A nanobody against a Spirochaetota guanylate kinase

The starting design was a 122-residue nanobody (VHH) modelled against guanylate kinase from Spirochaetota. All structures and binding outcomes here were computed, and none was measured in an assay.

Target sequence: MNQRNIIIISAPSGTGKSSIIQLLLKSNPGFAFSISTTTRSPRPGEKEGKDYYFVSEEEFKGMIDRDEFVEWAQVHGNYYGTTRREVKRILSQNLMCLLDIDVQGAVNILKIYPDAKAVFILPPSLSELKKRLLKRGDTSLDQIELRLENAKKELAYISYYHYFVVNDDLGKAVHMIQTHIHEN

Starting design: QVQLQESGGGLVQAGGSLRLSCAASGTIFSISLMGWYRQAPGKERELVASIIDSGFLIYADSVKGRFTISRDNAKNTVYLQMNSLKPEDTAVYYCAVKAQSSLGGTLGYLYWGQGTQVTVSS

This is the structural model for those sequences.
Amino acid sequence: MNQRNIIIISAPSGTGKSSIIQLLLKSNPGFAFSISTTTRSPRPGEKEGKDYYFVSEEEFKGMIDRDEFVEWAQVHGNYYGTTRREVKRILSQNLMCLLDIDVQGAVNILKIYPDAKAVFILPPSLSELKKRLLKRGDTSLDQIELRLENAKKELAYISYYHYFVVNDDLGKAVHMIQTHIHEN
Amino acid sequence: QVQLQESGGGLVQAGGSLRLSCAASGTIFSISLMGWYRQAPGKERELVASIIDSGFLIYADSVKGRFTISRDNAKNTVYLQMNSLKPEDTAVYYCAVKAQSSLGGTLGYLYWGQGTQVTVSS
């Protein structure tokens, strides 16, 4: 298994991580994002093994107990996770495996996959992050302060990461990530 | 490959100031992060301040407004100006530098200094 093809991406909330990942996948046919496992029921048009791996809550919890996940979380009453098997599946296809992981998960994954490449995405400044959160208009002032405090806690973990990319211009940020990844 | 030389620690009275410096030398292609961490007896090592190559600054809340991190890129040197020192700032301070020795070489490896003692008496 080529661990150098595992790419960990972390960022504070509101930094534009989702947009960066989407553009990376669109611009790089050799990149894949892992198919998540979920306890949520399929919606019309969703397909097993393409949109998600759909499992029961009981099976998901059993998978937790058997240490089958790289990462997992509960979101709005449903569980979501990325399995070790899915990472291996992507790598067996000689693809770059993109993992969207928080800082705690990244530290644990780097113990498992020490050759994985870890990228931390930053806003131009914490004040600019606050401005972006305020402009969205969907978050209360109390929740904005909570997100800023969480961002500060996440920044304490930057020494675990190999590459740091400031997202001021989306295209430039994606280009910088591609350069770091492909140079190895 | 990369060596770190720390200086500037010592004993100082509360309210006093110290300036730490850390020079990185050796085979250096790029430096992505320079920073200071500290460890008090019986506690885990904690971030004090960092600066990344874009100029992004990070400070622990406990030192914000009192400490200033800066770097001299020409000398590959990072500084920590510590003002208004308190007894709770007493710790061993470690320089940390994330550097790559060559293009296509080892991914940005984290180098640590030997540590310098800062003791703040009341």

Numbering was sequential along each chain, with no antibody scheme applied. The binder's CDR1 and CDR2 covered a largely hydrophobic patch: S32, L33 and I52 gathered around target F164, while F56 and I58 lay over a surface that included target L122, L155 and I158. In CDR3, K98 and L110 met target S159, and L107 rested against target K117, H162 and Y163. From the framework, Y37 hydrogen-bonded to target S159, and D61 formed a salt bridge with target K152, close to the like-charged target E149. This design was the first baseline, and each variant was built on the best design up to that point.

1. L103R/G104R placed two arginines in CDR3, where both old residues had grazed target E183 and the glycine also target N184. Against the baseline, the variant won on predicted affinity and was carried forward. Both arginines still only brushed E183, and binder K98 stopped packing against target S159. Positive charge near the glutamate may have helped, but neither mutation could be credited alone.

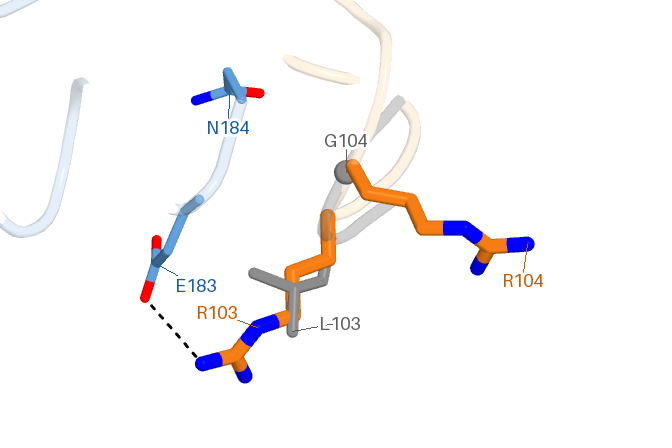
L103R/G104R near target E183 and N184, with old side chains in gray, new ones in orange and target residues in blue. Dashes in these pictures mark polar contacts in a single prediction; the text counts only contacts that most of the models share.

2. S32R replaced the small CDR1 serine that lay against target F164. Following this mutation, the complex showed improved predicted binding, and the variant became the baseline. R32 kept that contact, added packing on target Y163 and formed a salt bridge with target E183, although binder F56 lost contact with target P123. Arginine probably suited the site because its long stem could lie along the aromatic residues while its charged tip reached the acid.

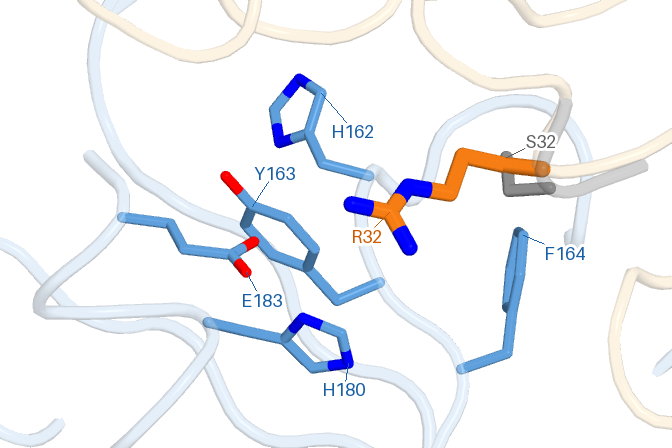
S32R with target Y163, F164 and E183.

3. L107I changed the branching of a CDR3 residue that now rested on target D115, H162 and Y163. The mutation rendered the binder much less sticky in the model and was dropped. I107 kept target H162 and Y163 but traded D115 for K117 and N184. Since size and hydrophobicity hardly changed, the position appeared sensitive to shape, perhaps to branching close to the backbone.

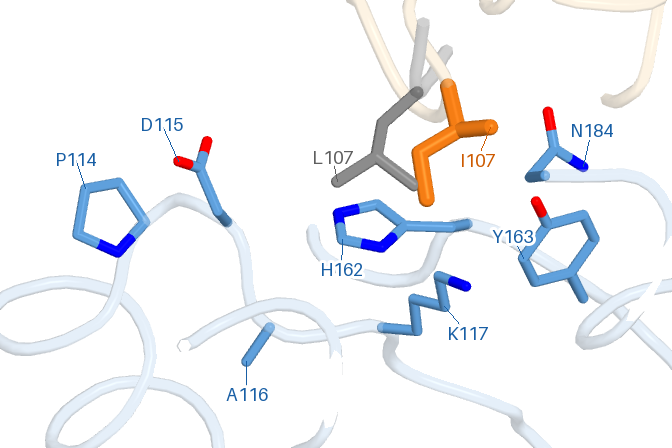
L107I among target D115, K117, H162, Y163 and N184.

4. L110F put an aromatic ring in place of a CDR3 leucine that skimmed target S159. In predicted binding, the variant was severely impaired, and leucine stayed. No reliable pose emerged, so the new contacts were unknown. The larger, stiffer side chain may have crowded the interface or disturbed the loop.

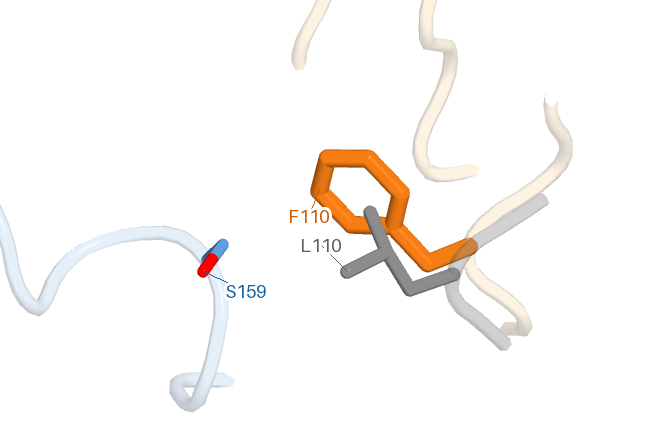
The L110F site beside target S159.

5. D53R reversed the charge of a CDR2 residue in marginal contact with target F164. Evaluated against the target, the variant gave a large loss in predicted affinity and was discarded. R53 found no stable partner, and binder L107 lost target D115, while binder F56 and D61 gained packing on target P123 and K152, respectively. These mixed changes did not explain the size of the loss.

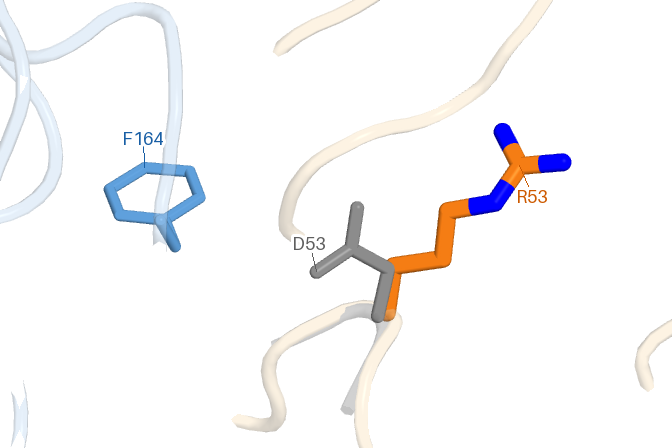
D53R near target F164.

6. L33Y introduced a tyrosine where the CDR1 leucine had nestled against target I158 and F164. The predicted outcome for target engagement was a large loss, so the baseline stood. Y33 kept both contacts and added target S159; binder K98 gained a hydrogen bond to the backbone of target Y160, and binder L107 lost target D115. The hydroxyl-bearing ring may have fitted poorly on this nonpolar patch, despite the added contacts.

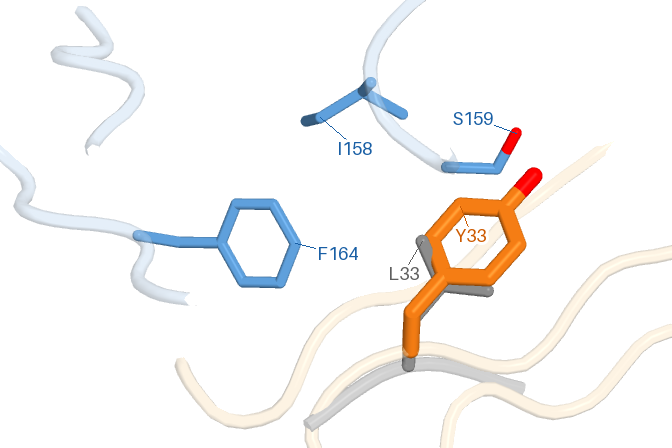
L33Y with target I158, S159 and F164.

7. T106V exchanged a hydroxyl for a methyl group on a CDR3 residue that lightly touched target N184. The variant lost to the baseline on computed affinity and was not kept. V106 made no lasting contact with the target. As the two side chains are similar in shape, the loss suggested that this part of the loop preferred a polar group.

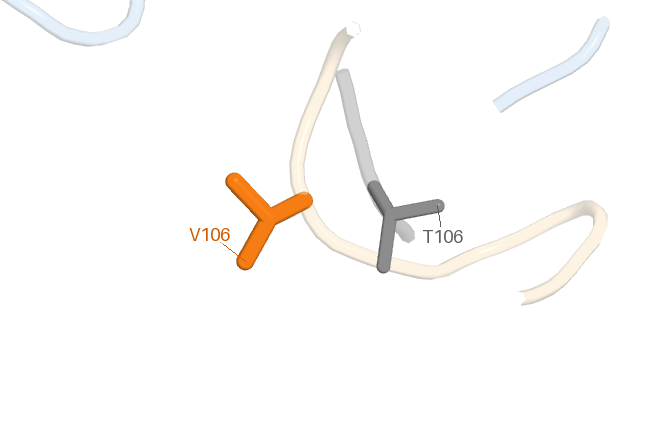
T106V, with no target residue close enough to be drawn.

8. R32T shortened the CDR1 residue that lay along target Y163 and F164 and paired with target E183. After the mutation, the modelled complex showed greatly impaired binding, and arginine was retained. T32 touched only F164. Threonine had neither the length nor the charge to keep the other interactions, which probably accounted for the loss.

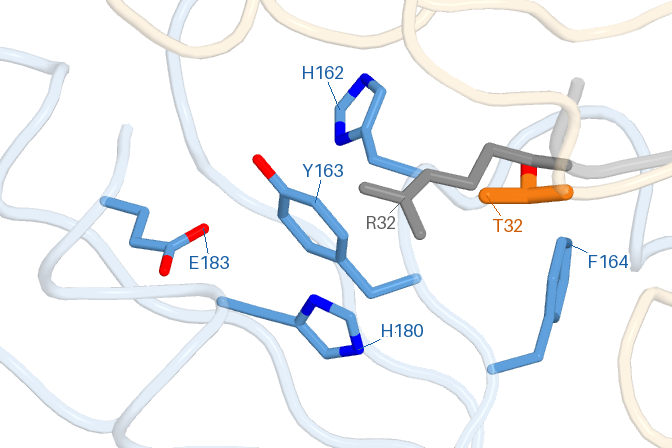
R32T with target Y163, F164 and E183.

9. G108P put proline in place of a flexible CDR3 glycine that barely reached target H162. The mutation made the binder stickier toward the target in the prediction, and it entered the baseline. P108 packed against target H162 and Y163, while neighbouring binder L107 gave up its contact with Y163. The ring supplied a compact nonpolar surface and may also have held the loop in a shape suited to binding.

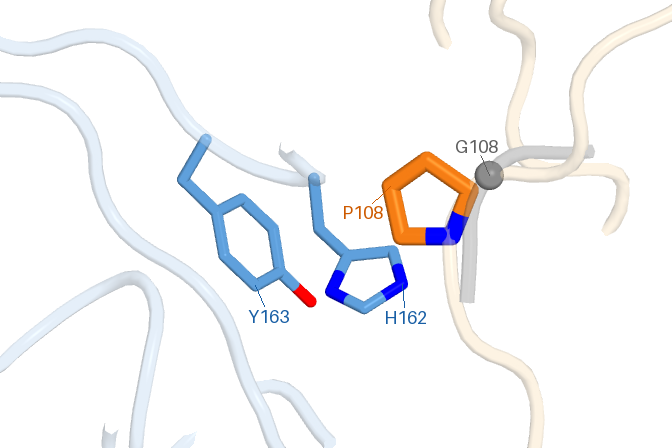
G108P beside target H162 and Y163.

10. G105L added a hydrophobic side chain at a CDR3 position that grazed target R4 and N184. Binding-wise, the variant was predicted to be essentially unchanged, so glycine stayed. L105 settled on no target residue, which suggested that there was room for a side chain here but little for it to engage.

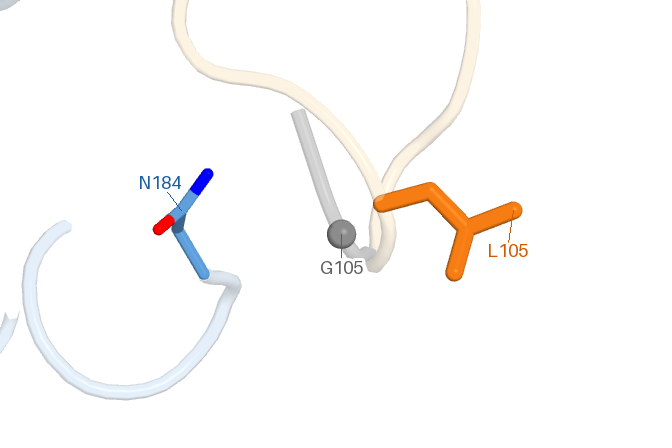
G105L near target N184.

11. R103H replaced a CDR3 arginine that, in the current baseline, formed a salt bridge with target E183. Assessed against the target, the variant showed no real change in predicted affinity and was not adopted. H103 only brushed the glutamate. This salt bridge therefore seemed dispensable, possibly because binder R32 already paired with the same acid.

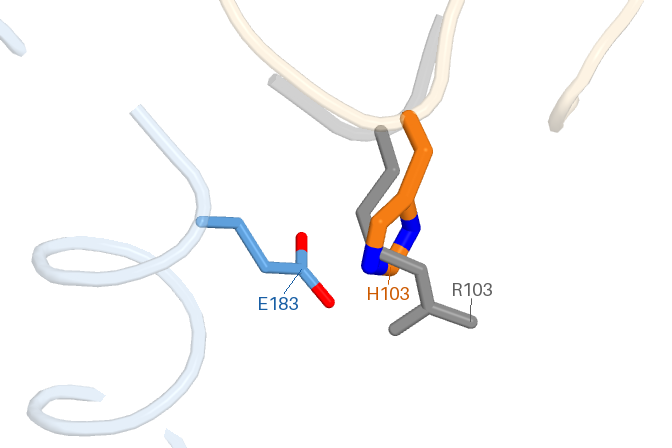
R103H beside target E183.

12. I52L moved a methyl branch on the CDR2 residue that rested against target F164. The computed outcome for target engagement was about the same, and isoleucine remained. L52 kept F164 and also reached target I158. Either aliphatic side chain apparently covered the patch adequately, and the added contact brought no evident benefit.

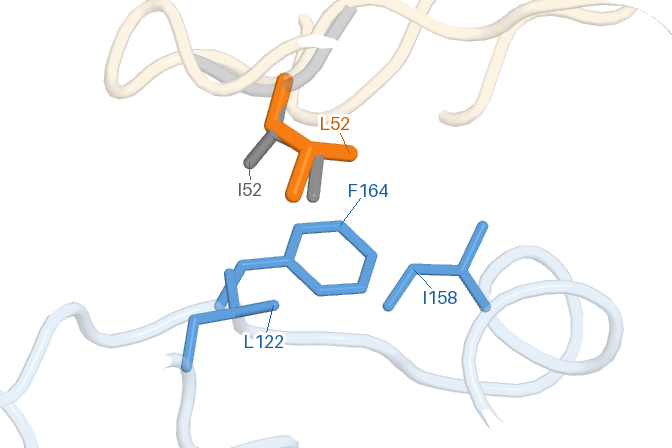
I52L with target L122, I158 and F164.

13. K98W/L107H altered two CDR3 residues. K98 had hydrogen-bonded to the backbone of target S159 and Y161 and leaned on the latter, while L107 had lain against target D115 and H162. Against the baseline, the variant lost heavily on predicted affinity and was set aside. It could not be placed on the target with confidence. Tryptophan could hardly have reproduced the lysine's hydrogen bonds, and histidine made a packing position more polar, but their effects could not be separated.

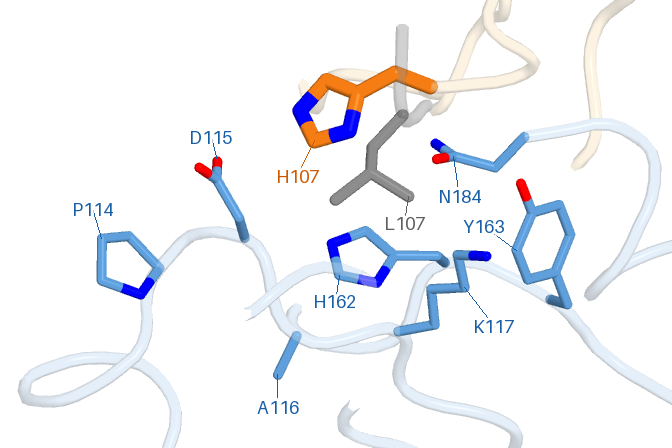
L107H near target D115, H162 and Y163, with the variant laid onto the earlier design's pose.

14. R32I substituted a branched hydrophobic residue for the arginine that engaged target Y163, F164 and E183. Following the mutation, the complex showed impaired predicted binding, and the baseline was kept. I32 retained only F164. Binder T106 also lost a backbone hydrogen bond to target N184, and binder L110 came away from target S159. As with threonine, contact with F164 alone seemed a poor substitute for the reach and charge of arginine.

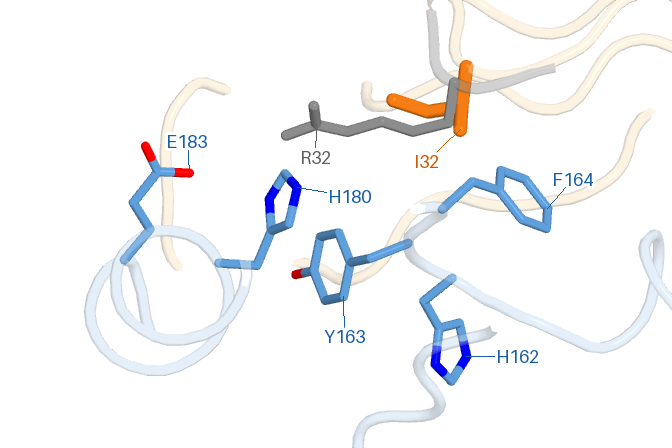
R32I with target Y163, F164 and E183.

15. S54I/P108M changed a CDR2 serine that skimmed target V166 and the CDR3 proline seated on target H162 and Y163. The pair left the binder far less sticky in the model and was rejected. I54 packed against target L122 and V166, while M108 kept target H162 and formed a backbone-to-backbone hydrogen bond with it. The pose shifted, however: despite some further new contacts, binder R32 lost target Y163 and its E183 salt bridge, and binder L33 lost target I158. These losses probably outweighed the gains, though either mutation could have caused the shift.

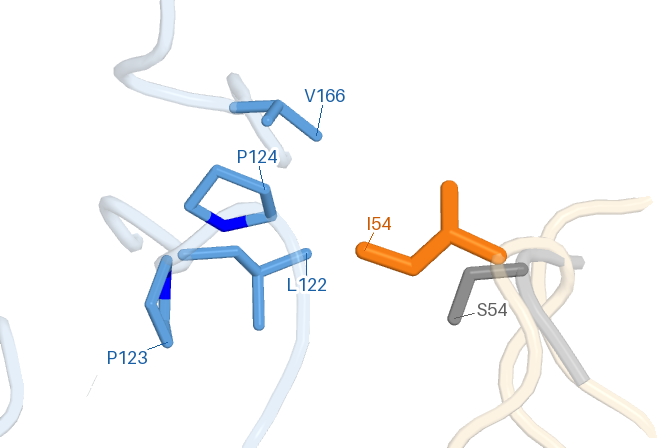
S54I near target L122, P123, P124 and V166, with the old binder laid onto the new pose.

16. L33F/R103T enlarged the CDR1 leucine on target I158 and F164 and removed the CDR3 arginine paired with target E183. In predicted binding, the variant was about level with the baseline and was not carried forward. F33 kept the leucine's contacts and added target S159, which binder Y37 and L110 no longer engaged, while T103 only grazed E183. The contrast with L33Y hinted that the hydroxyl had been more troublesome than the ring, although the two variants also differed elsewhere.

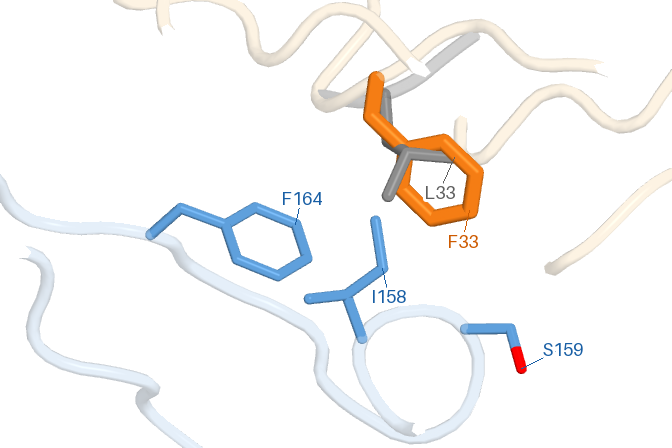
L33F with target I158, S159 and F164.

The best design overall was variant 9, which carried S32R/L103R/G104R/G108P. Its predicted binding was far better than that of the starting design, and its interface was modelled with confidence.

Final design: QVQLQESGGGLVQAGGSLRLSCAASGTIFSIRLMGWYRQAPGKERELVASIIDSGFLIYADSVKGRFTISRDNAKNTVYLQMNSLKPEDTAVYYCAVKAQSSRRGTLPYLYWGQGTQVTVSS

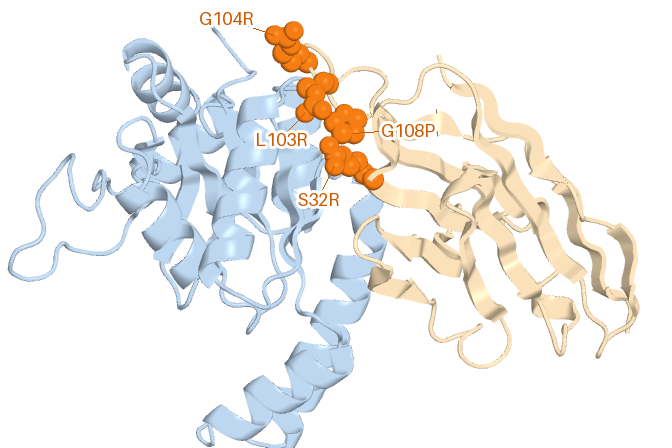
The whole final complex, with the target in pale blue, the binder in pale orange and the side chains that differ from the start as orange spheres.

The predictions favored a binder that covered the target's hydrophobic patch around L122, L155, I158 and F164 with nonpolar side chains at binder positions 33, 52, 56 and 58. Beside this patch, they favored a long, positive residue at binder position 32 to span target Y163, F164 and E183, and leucine at 107 with proline at 108 to fit around target H162. Arginines at binder positions 103 and 104 helped as a pair, although 103 was replaceable. Binder K98 and Y37 supplied hydrogen bonds around target S159, and binder D61 paired with target K152, but none of the three was mutated alone.

The predictions disfavored short, uncharged residues at binder position 32, tyrosine at 33, arginine at 53, valine at 106, isoleucine at 107 and phenylalanine at 110, along with the pairs K98W/L107H and S54I/P108M. Extra contacts alone were a poor guide to predicted affinity, and the favored mutations added charge or close packing while preserving the existing pose.